# Designing an antibody Fv against ribosomal protein bS20

The target is small ribosomal subunit protein bS20 from the Patescibacteria group: MAITSSAKKAIRVAEHRQVFNVHRKQMILSLERQVRKALTAGDVSGAKALLPKMYQAIDKAAKTKFIKKNTAARMKSRVAARVNKGTKK

The starting Fv, numbered sequentially along each chain: VH: QVQLVQSGAEVKKPGSSVKVSCKASGGTFSDFDISWVRQAPGQGLEWMGRISLLLDLTNYAQKFQGRVTITADESTSTAYMELSSLRSEDTAVYYCASDGVPTYRSDYTLAIWGQGTMVTVSS VL: DIQMTQSPSSLSASVGDRVTITCRASQGIYKFLAWYQQKPGKAPKLLIYDASKLQTGVPSRFSGSGSGTDFTFTISSLQPEDIATYYCQQNYKEIYTFGGGTKVEIK

This is the structural model for those sequences.
């Protein structure tokens, strides 16, 4: 089946959206991995220092509707709790 | 400390789906990742995907993208793996595995394994 | 997905021999590599994480080394209970992958 000019544009738009969604997911997971590594090393202050970046990534995902606002709030609460749990040990 | 207990063996027909459960105990469910790994008879280990319980986000190996769905139910501390459009080559033992507890001695490695669930796909 | 090439696929050695298994990653993974032991009919057991760190309760005859793309697993003196299949696994990014495995047997 030959690809028309309109179909080629639709494919490029869909690929562009996919890249943004992949980046948002990967950013959140990468920051969570960094937080966990800091806690594993006993660097609680380093883990806390990552929280603003993590909140920004989660909030960006909510703003662009990759995730719902309720999900974003839950994510932020859970990450904060994990870091706080690390400080009590 | 953390234990993973899986649902029992299943026999399925080609074209159907299977959903295997993995109940976690001995820790805080949201503290760790659950991976699913399968092993066909006489073959090696094959990582299928994971769920971050903290973030409720999933990643799947490219081979299984579109056929596997990993979910979790925090109220029952149970993770699930569903594989659709089953074929005979999907006959395997399916394991759930976790990186362990918040002490973090095993950074994202699979330190804790379930007992495995045999899934047989035959006509 | 990052490919892990493990060699050899099998080996046979005598009790007391030094055994070496290698894994190569298709791209740099720093030290994010683990080694597992699996005996017939059992779930895999984690031996080594972060390329070289021994998991609690694992005998010191097991060791790992390497970074980047080339990794080595060593049993300094093979024991009868070490008959098993060994797997490497990378966990650098959010998609993990296992090597093909190395079956270790006693002569």
């Amino acid at each position: 089946m030959a690809i028309t000019s309109s179909a080629k544009k639709a494919i490029r738009v869909a690929e562009h959206r996919q890249v943004f969604n992949v980046h948002r997911k990967q950013m959140i997971l990468s920051l969570e991995r960094q937080v966990r590594k800091a806690l594993t090393a006993g660097d609680v202050s380093g883990a806390k220092a990552l929280l603003p970046k993590m909140y920004q990534a989660i909030d960006k995902a909510a703003k662009t509707k990759f995730i719902k606002k309720n999900t974003a709030a839950r994510m932020k609460s859970r990450v904060a709790a994990r870091v706080n749990k690390g400080t009590k040990k | 400390q953390v234990q993973l207990v899986q649902s029992g063996a299943e026999v399925k027909k080609p074209g159907s789906s299977v959903k295997v459960s993995c109940k976690a105990s001995g820790g805080t469910f949201s503290d760790f990742d659950i991976s699913w790994v399968r092993q066909a008879p006489g073959q090696g280990l094959e990582w299928m995907g994971r769920i971050s319980l903290l973030l409720d986000l999933t990643n799947y190996a490219q081979k299984f993208q579109g056929r596997v769905t990993i979910t979790a139910d925090e109220s029952t501390s149970t993770a699930y793996m569903e594989l659709s459009s089953l074929r005979s080559e999907d006959t395997a033992v399916y394991y759930c595995a976790s990186d362990g507890v918040p002490t973090y001695r095993s950074d994202y490695t699979l330190a804790i394994w379930g007992q495995g669930t045999m899934v047989t796909v035959s006509s | 997905d990052i490919q892990m090439t493990q060699s050899p696929s099998s080996l046979s050695a005598s009790v007391g021999d030094r055994v070496t298994i290698t894994c190569r990653a298709s791209q740099g993974i720093y030290k994010f590599l683990a080694w597992y032991q699996q005996k017939p009919g059992k779930a895999p057991k984690l031996l080594i994480y972060d390329a070289s760190k021994l998991q609690t309760g694992v005998p010191s005859r097991f060791s790992g080394s390497g970074s980047g793309t080339d990794f080595t697993f060593t049993i300094s003196s093979l024991q009868p209970e070490d008959i098993a299949t060994y797997y490497c696994q990378q966990n650098y990014k959010e998609i993990y992958t296992f090597g093909g495995g190395t079956k270790v047997e006693i002569k």

All structures here are computer models, and every effect on binding is predicted from them rather than measured.

## Step 1

What is the binding consequence of phenylalanine in place of heavy-chain Leu55 and serine in place of heavy-chain Tyr104?

Prediction: greatly reduced binding. In the starting design, Leu55 in CDR-H2 rests against target Glu32, Met54 and Met75, while Tyr104 in CDR-H3 grazes target Thr40. The variant has no reliable pose, so contacts cannot explain the loss.

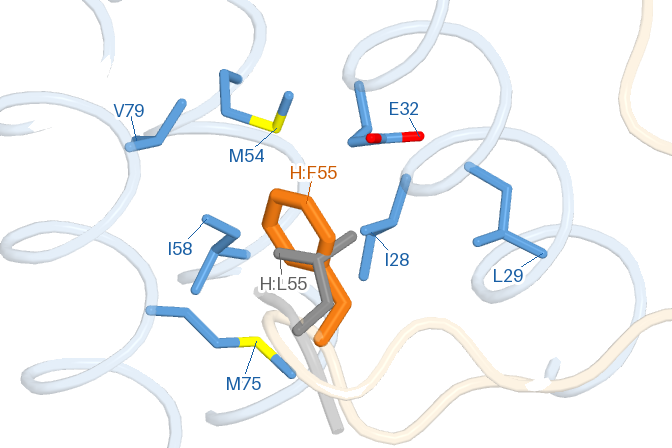
Heavy-chain Leu55 to phenylalanine near target Glu32, Met54 and Met75, with the old side chain gray, the new one orange and target residues blue. Each close-up shows one of several predicted models, with close polar atoms joined by dashes; some don't hold up in repeat predictions, and the text doesn't count them.

## Step 2

Is binding diminished with valine in place of heavy-chain Tyr104 and leucine in place of light-chain Phe32?

Prediction: no, it is enhanced. Val104 packs against target Ala41, suggesting that a compact hydrophobic group fits there. Leu32 in CDR-L1 gives up phenylalanine's contact with target Lys37, and heavy-chain Asp31 and Tyr108 also lose contacts. Neither mutation can be credited alone, and both enter the running best.

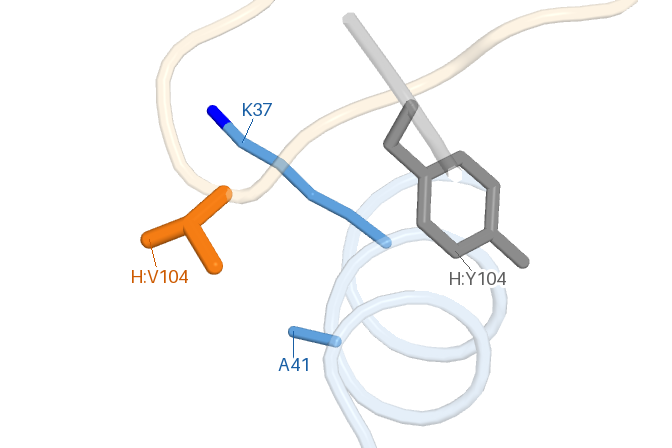
Heavy-chain Tyr104 to valine near target Lys37 and Ala41, with the old binder laid onto the new pose.

## Step 3

Are glutamate in place of heavy-chain Asp31 and aspartate in place of heavy-chain Ser52 likely to hurt the interaction?

Prediction: yes, badly. In the running best, Asp31 in CDR-H1 makes a salt bridge with target Arg82 and a backbone hydrogen bond to Arg36. Ser52 in CDR-H2 hydrogen-bonds to target Glu32, which an aspartate might repel. That remains an inference, since no dependable pose emerges.

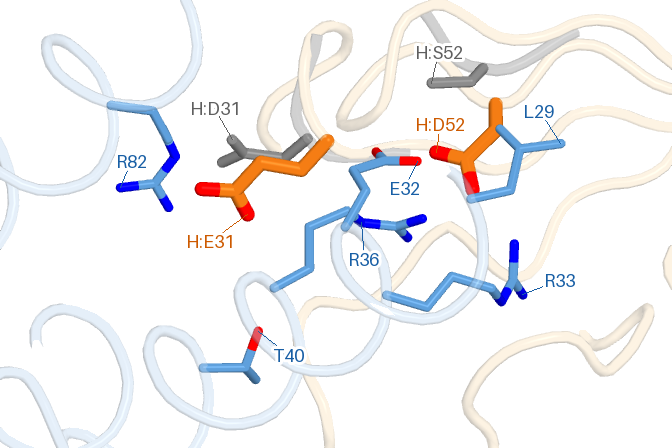
Heavy-chain Asp31 to glutamate and Ser52 to aspartate, laid onto the earlier pose near target Glu32, Arg36 and Arg82.

## Step 4

Will the target be bound less tightly with only phenylalanine in place of heavy-chain Leu55?

Prediction: no, about as tightly. The ring keeps leucine's partners and also reaches target Ile28 and Val79. This largely hydrophobic patch seems to accept extra bulk without rewarding it, so Leu55 stays. The loss in step 1 may therefore involve Ser104 or the combination.

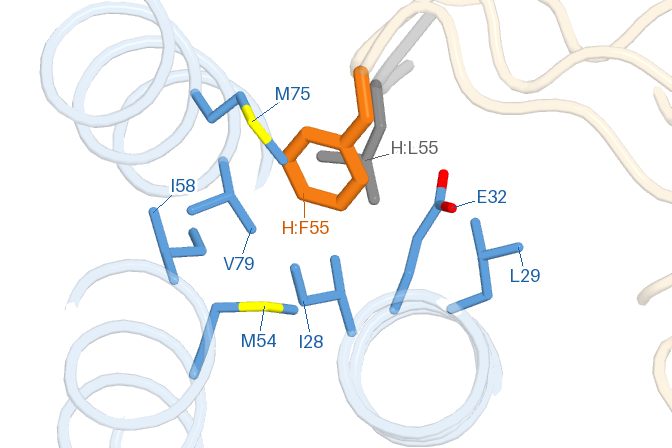
Heavy-chain Leu55 to phenylalanine among target Ile28, Glu32, Met54, Met75 and Val79.

## Step 5

How does glutamine in place of heavy-chain Thr58 affect binding?

Prediction: binding is enhanced. Both residues hydrogen-bond through the backbone to target Lys25, while neighbouring heavy-chain Leu57 gains contact with target Ile28. CDR-H2 may settle differently, but no new contact from glutamine itself explains the gain. Gln58 joins the running best.

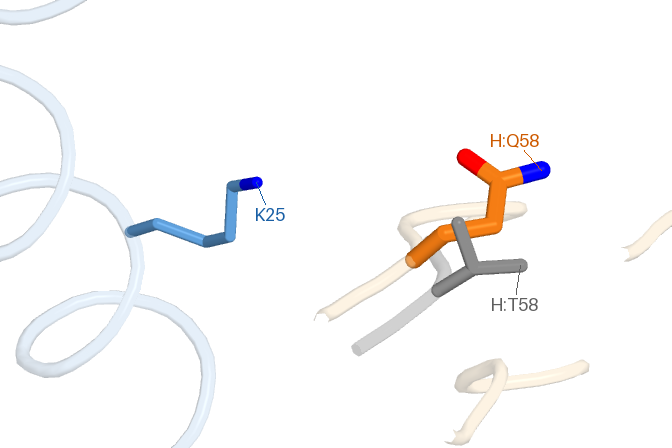
Heavy-chain Thr58 to glutamine beside target Lys25.

## Step 6

Is binding diminished with leucines in place of heavy-chain Ser52 and Thr103?

Prediction: yes, it is diminished. Leu103 in CDR-H3 lies against target Leu39 and Gly86, where threonine only brushed Thr40. Leu52, however, touches target Glu32 without serine's hydrogen bond, and heavy-chain Asp33 loses its salt bridge to target Arg36. The added packing apparently fails to compensate, and the pair is dropped.

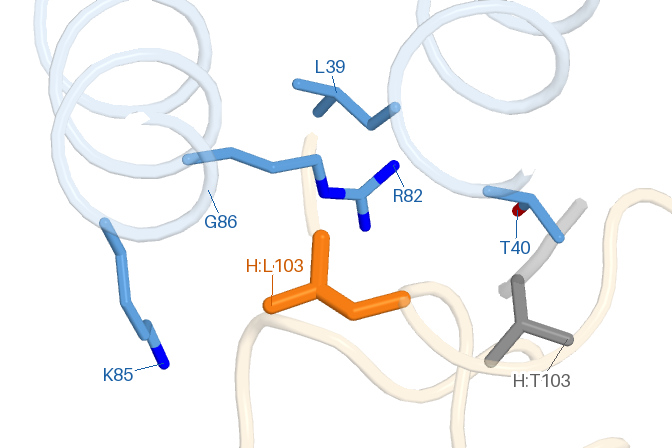
Heavy-chain Thr103 to leucine near target Leu39, Thr40 and Gly86, with the old binder laid onto the new pose.

## Step 7

Would asparagine in place of heavy-chain Thr28 and glycine in place of heavy-chain Asp31 hurt the interaction?

Prediction: yes, severely, and the pose becomes uncertain. Thr28 has no consistent target contact in the running best, whereas glycine removes the charge that pairs with target Arg82 and may loosen CDR-H1. Position 31 is the likelier cause, though it is not isolated.

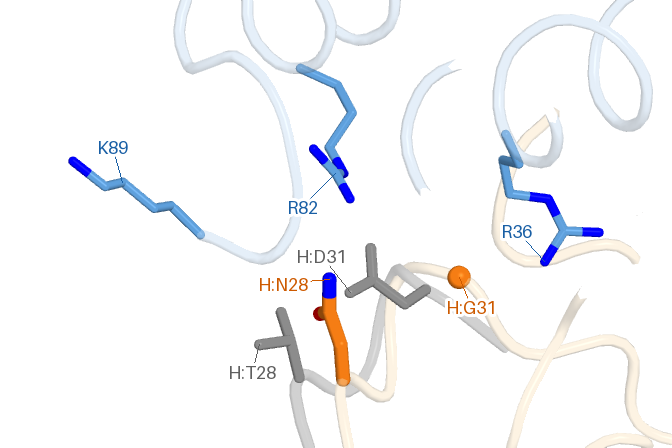
Heavy-chain Thr28 to asparagine and Asp31 to glycine, laid onto the earlier pose near target Arg36, Arg82 and Lys89.

## Step 8

Will the target be held less tightly with glutamate in place of heavy-chain Phe32 and asparagine in place of heavy-chain Leu54?

Prediction: yes, far less tightly. Phe32 skims target Arg36, but its replacement finds no lasting partner. Asn54 keeps the backbone hydrogen bond to target Arg78 and adds a hydrogen bond to target Glu32, yet loses leucine's packing against Val79. Removing two hydrophobic side chains may cost more than one polar contact returns.

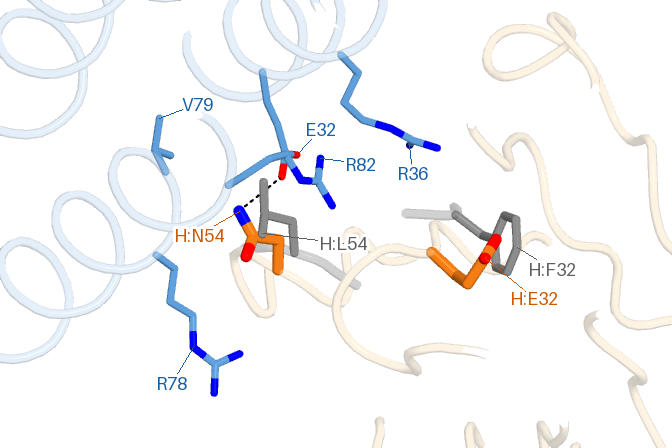
Heavy-chain Phe32 to glutamate and Leu54 to asparagine near target Glu32, Arg36, Arg78 and Val79.

## Step 9

What does leucine in place of heavy-chain Ser52 do to binding on its own?

Prediction: binding is reduced. Leucine has no hydroxyl to offer target Glu32, and its bulk may displace its neighbours: heavy-chain Asp33 and Leu54 lose their bonds to target Arg36 and Arg78, respectively. This mutation could account for the decline in step 6, and Ser52 stays.

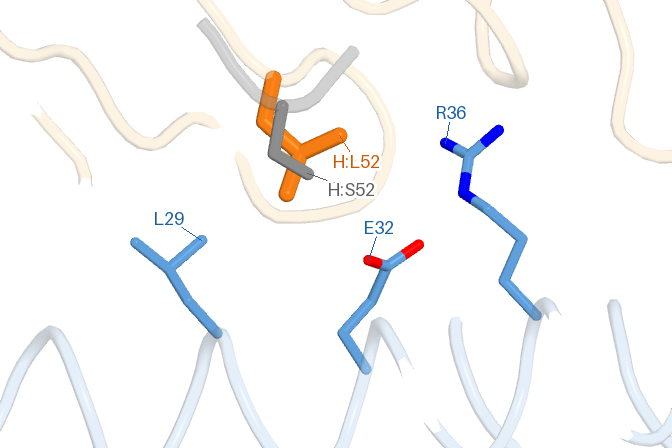
Heavy-chain Ser52 to leucine near target Leu29, Glu32 and Arg36.

## Step 10

Is binding diminished with tyrosine in place of heavy-chain Asn59 and tryptophan in place of heavy-chain Asp107?

Prediction: yes, greatly. Asn59 sits against target Lys25 and Leu29, and Asp107 lightly touches target Arg33 and Lys37. Large rings might crowd these sites, and an acid near two positive residues is lost, but without a trustworthy pose the cause is unresolved.

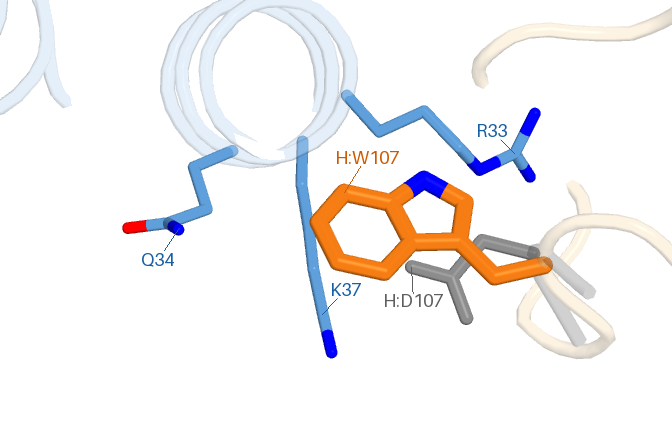
Heavy-chain Asp107 to tryptophan, laid onto the earlier pose near target Arg33, Gln34 and Lys37.

## Step 11

Is phenylalanine in place of heavy-chain Ser52 likely to hurt the interaction?

Prediction: yes, badly. The ring meets target Leu29 and gives up the hydrogen bond to Glu32. Heavy-chain Leu57 loses target Lys25, and light-chain Glu94 loses target Leu29. Together with the aspartate and leucine variants, this suggests that position 52 needs a small, neutral hydrogen-bond donor.

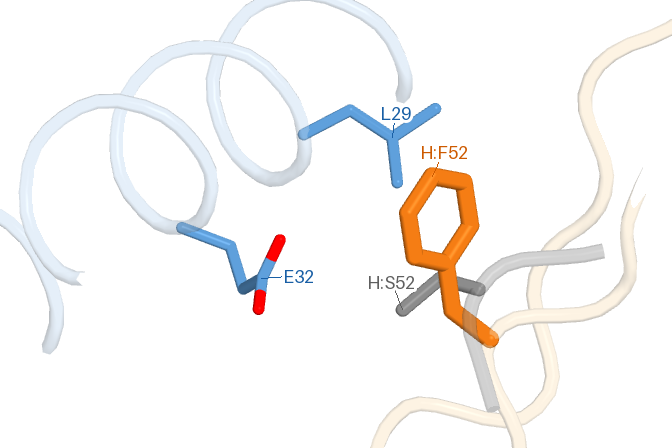
Heavy-chain Ser52 to phenylalanine beside target Leu29 and Glu32.

## Step 12

Will the target be bound less tightly with phenylalanine in place of heavy-chain Leu55 and threonine in place of light-chain Glu94?

Prediction: no, about equally tightly. Phe55 again adds target Ile28 and Val79. Thr94 in CDR-L3 still touches target Leu29 but loses the salt bridge to Arg33, which now takes a backbone hydrogen bond from light-chain Lys93. The salt bridge looks dispensable, though neither mutation is kept.

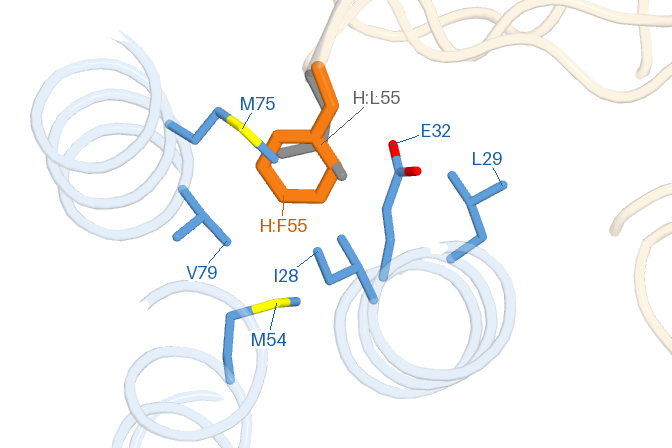
Heavy-chain Leu55 to phenylalanine near target Ile28, Met54, Met75 and Val79.

## Step 13

What is the binding consequence of tyrosine in place of light-chain Leu32?

Prediction: essentially unaltered binding. Tyrosine restores the contact with target Lys37 that the original phenylalanine made. Meanwhile, heavy-chain Asp31 and light-chain Glu94 lose their salt bridges to target Arg82 and Arg33, respectively. Gains and losses may cancel, and Leu32 remains.

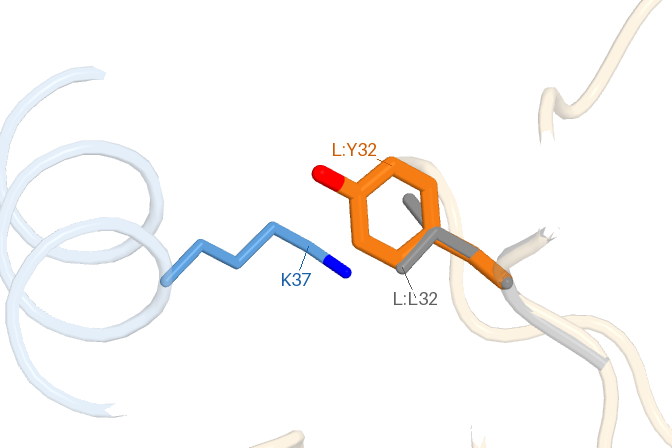
Light-chain Leu32 to tyrosine beside target Lys37, with the old binder laid onto the new pose.

## Step 14

Is binding diminished with threonine in place of heavy-chain Asn59 and tryptophan in place of heavy-chain Tyr108?

Prediction: no, it is about the same. Thr59 loses target Lys25 and only grazes Leu29. The broader Trp108 ring covers target Arg36 as well as Arg33, and aromatic faces generally suit arginine. The effects may offset each other, and the running best is unchanged.

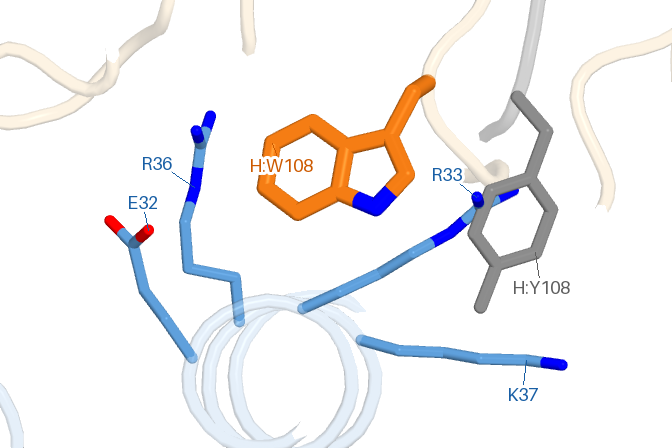
Heavy-chain Tyr108 to tryptophan near target Arg33 and Arg36.

## Step 15

Would aspartate in place of heavy-chain Ser52 and phenylalanine in place of heavy-chain Leu54 harm the interaction?

Prediction: yes, severely, with no credible pose. As in step 3, an acid replaces the serine bonded to target Glu32, which makes repulsion a plausible shared cause. The ring might also crowd Leu54's site against target Arg78 and Val79, but its effect cannot be separated.

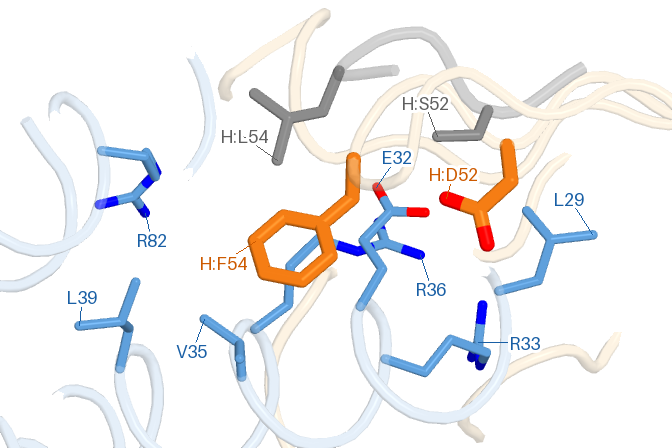
Heavy-chain Ser52 to aspartate and Leu54 to phenylalanine, laid onto the earlier pose near target Glu32, Arg36 and Arg82.

## Step 16

Will the target be bound less tightly with glutamate in place of heavy-chain Pro102 and phenylalanine in place of light-chain Glu94?

Prediction: no, more tightly. Phe94 trades the salt bridge to target Arg33 for broad packing across Gln26, Leu29, Ser30 and Arg33. Glu102 has no stable partner, where proline brushed target Thr40. Heavy-chain Leu57 gains target Phe66, while heavy-chain Asp33 loses both its salt bridge to target Arg36 and its unfavorable closeness to target Glu32. The new packing plausibly helps, though neither mutation is tested alone. Both are kept.

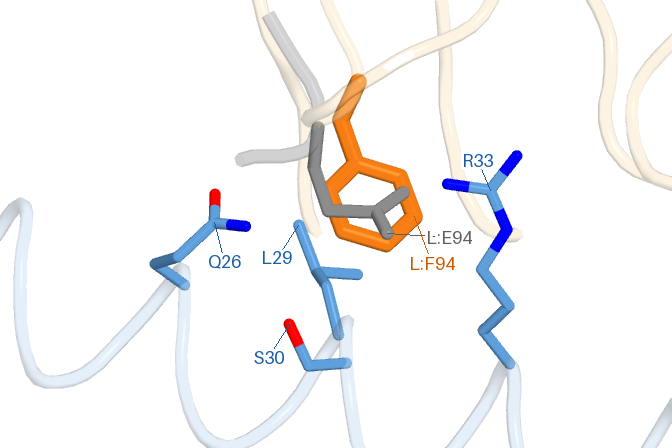
Light-chain Glu94 to phenylalanine among target Gln26, Leu29, Ser30 and Arg33.

## The overall best design

The step 16 design carries heavy-chain Gln58, Glu102 and Val104 with light-chain Leu32 and Phe94. It has a confidently modelled interface and is predicted to bind far better than the starting design.

Its sequence: VH: QVQLVQSGAEVKKPGSSVKVSCKASGGTFSDFDISWVRQAPGQGLEWMGRISLLLDLQNYAQKFQGRVTITADESTSTAYMELSSLRSEDTAVYYCASDGVETVRSDYTLAIWGQGTMVTVSS VL: DIQMTQSPSSLSASVGDRVTITCRASQGIYKLLAWYQQKPGKAPKLLIYDASKLQTGVPSRFSGSGSGTDFTFTISSLQPEDIATYYCQQNYKFIYTFGGGTKVEIK

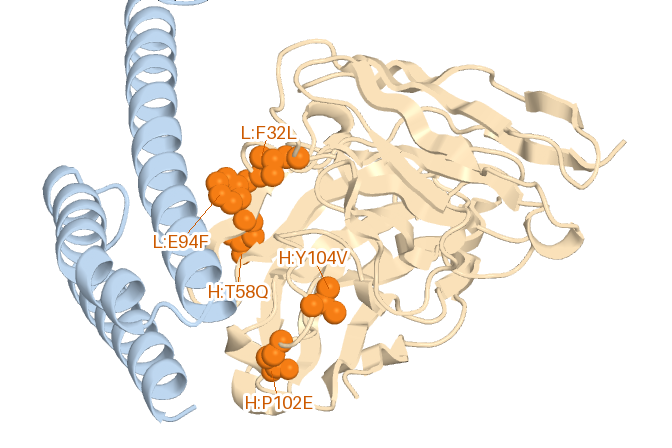
The whole final complex, with the target pale blue, the binder pale orange and the side chains that differ from the start as orange spheres.

## What the target wants from a binder

The predictions favor a hydrophobic CDR-H2, with heavy-chain Leu54, Leu55 and Leu57 covering target Ile28, Leu29, Met54, Phe66, Met75 and Val79. Backbone hydrogen bonds to target Lys25 and Arg78 accompany this packing, with glutamine preferred to threonine at heavy-chain position 58. Heavy-chain position 52 is best left as a small serine bonded to target Glu32.

The favored design meets the target's positive charges with heavy-chain acids: Asp31 for Arg82 and Lys85, framework Glu74 for Arg74 and Arg78, and Asp99 for Arg36. Aromatic rings at heavy-chain 108 and light-chain 94 cover the target helix around Arg33.

Above all, the predictions argue against bulk or negative charge at heavy-chain 52. Replacing heavy-chain Asp31 or Leu54 also looks risky, although those mutations appear only in pairs. Larger rings at heavy-chain 55 or light-chain 32 add contact without any predicted gain in binding.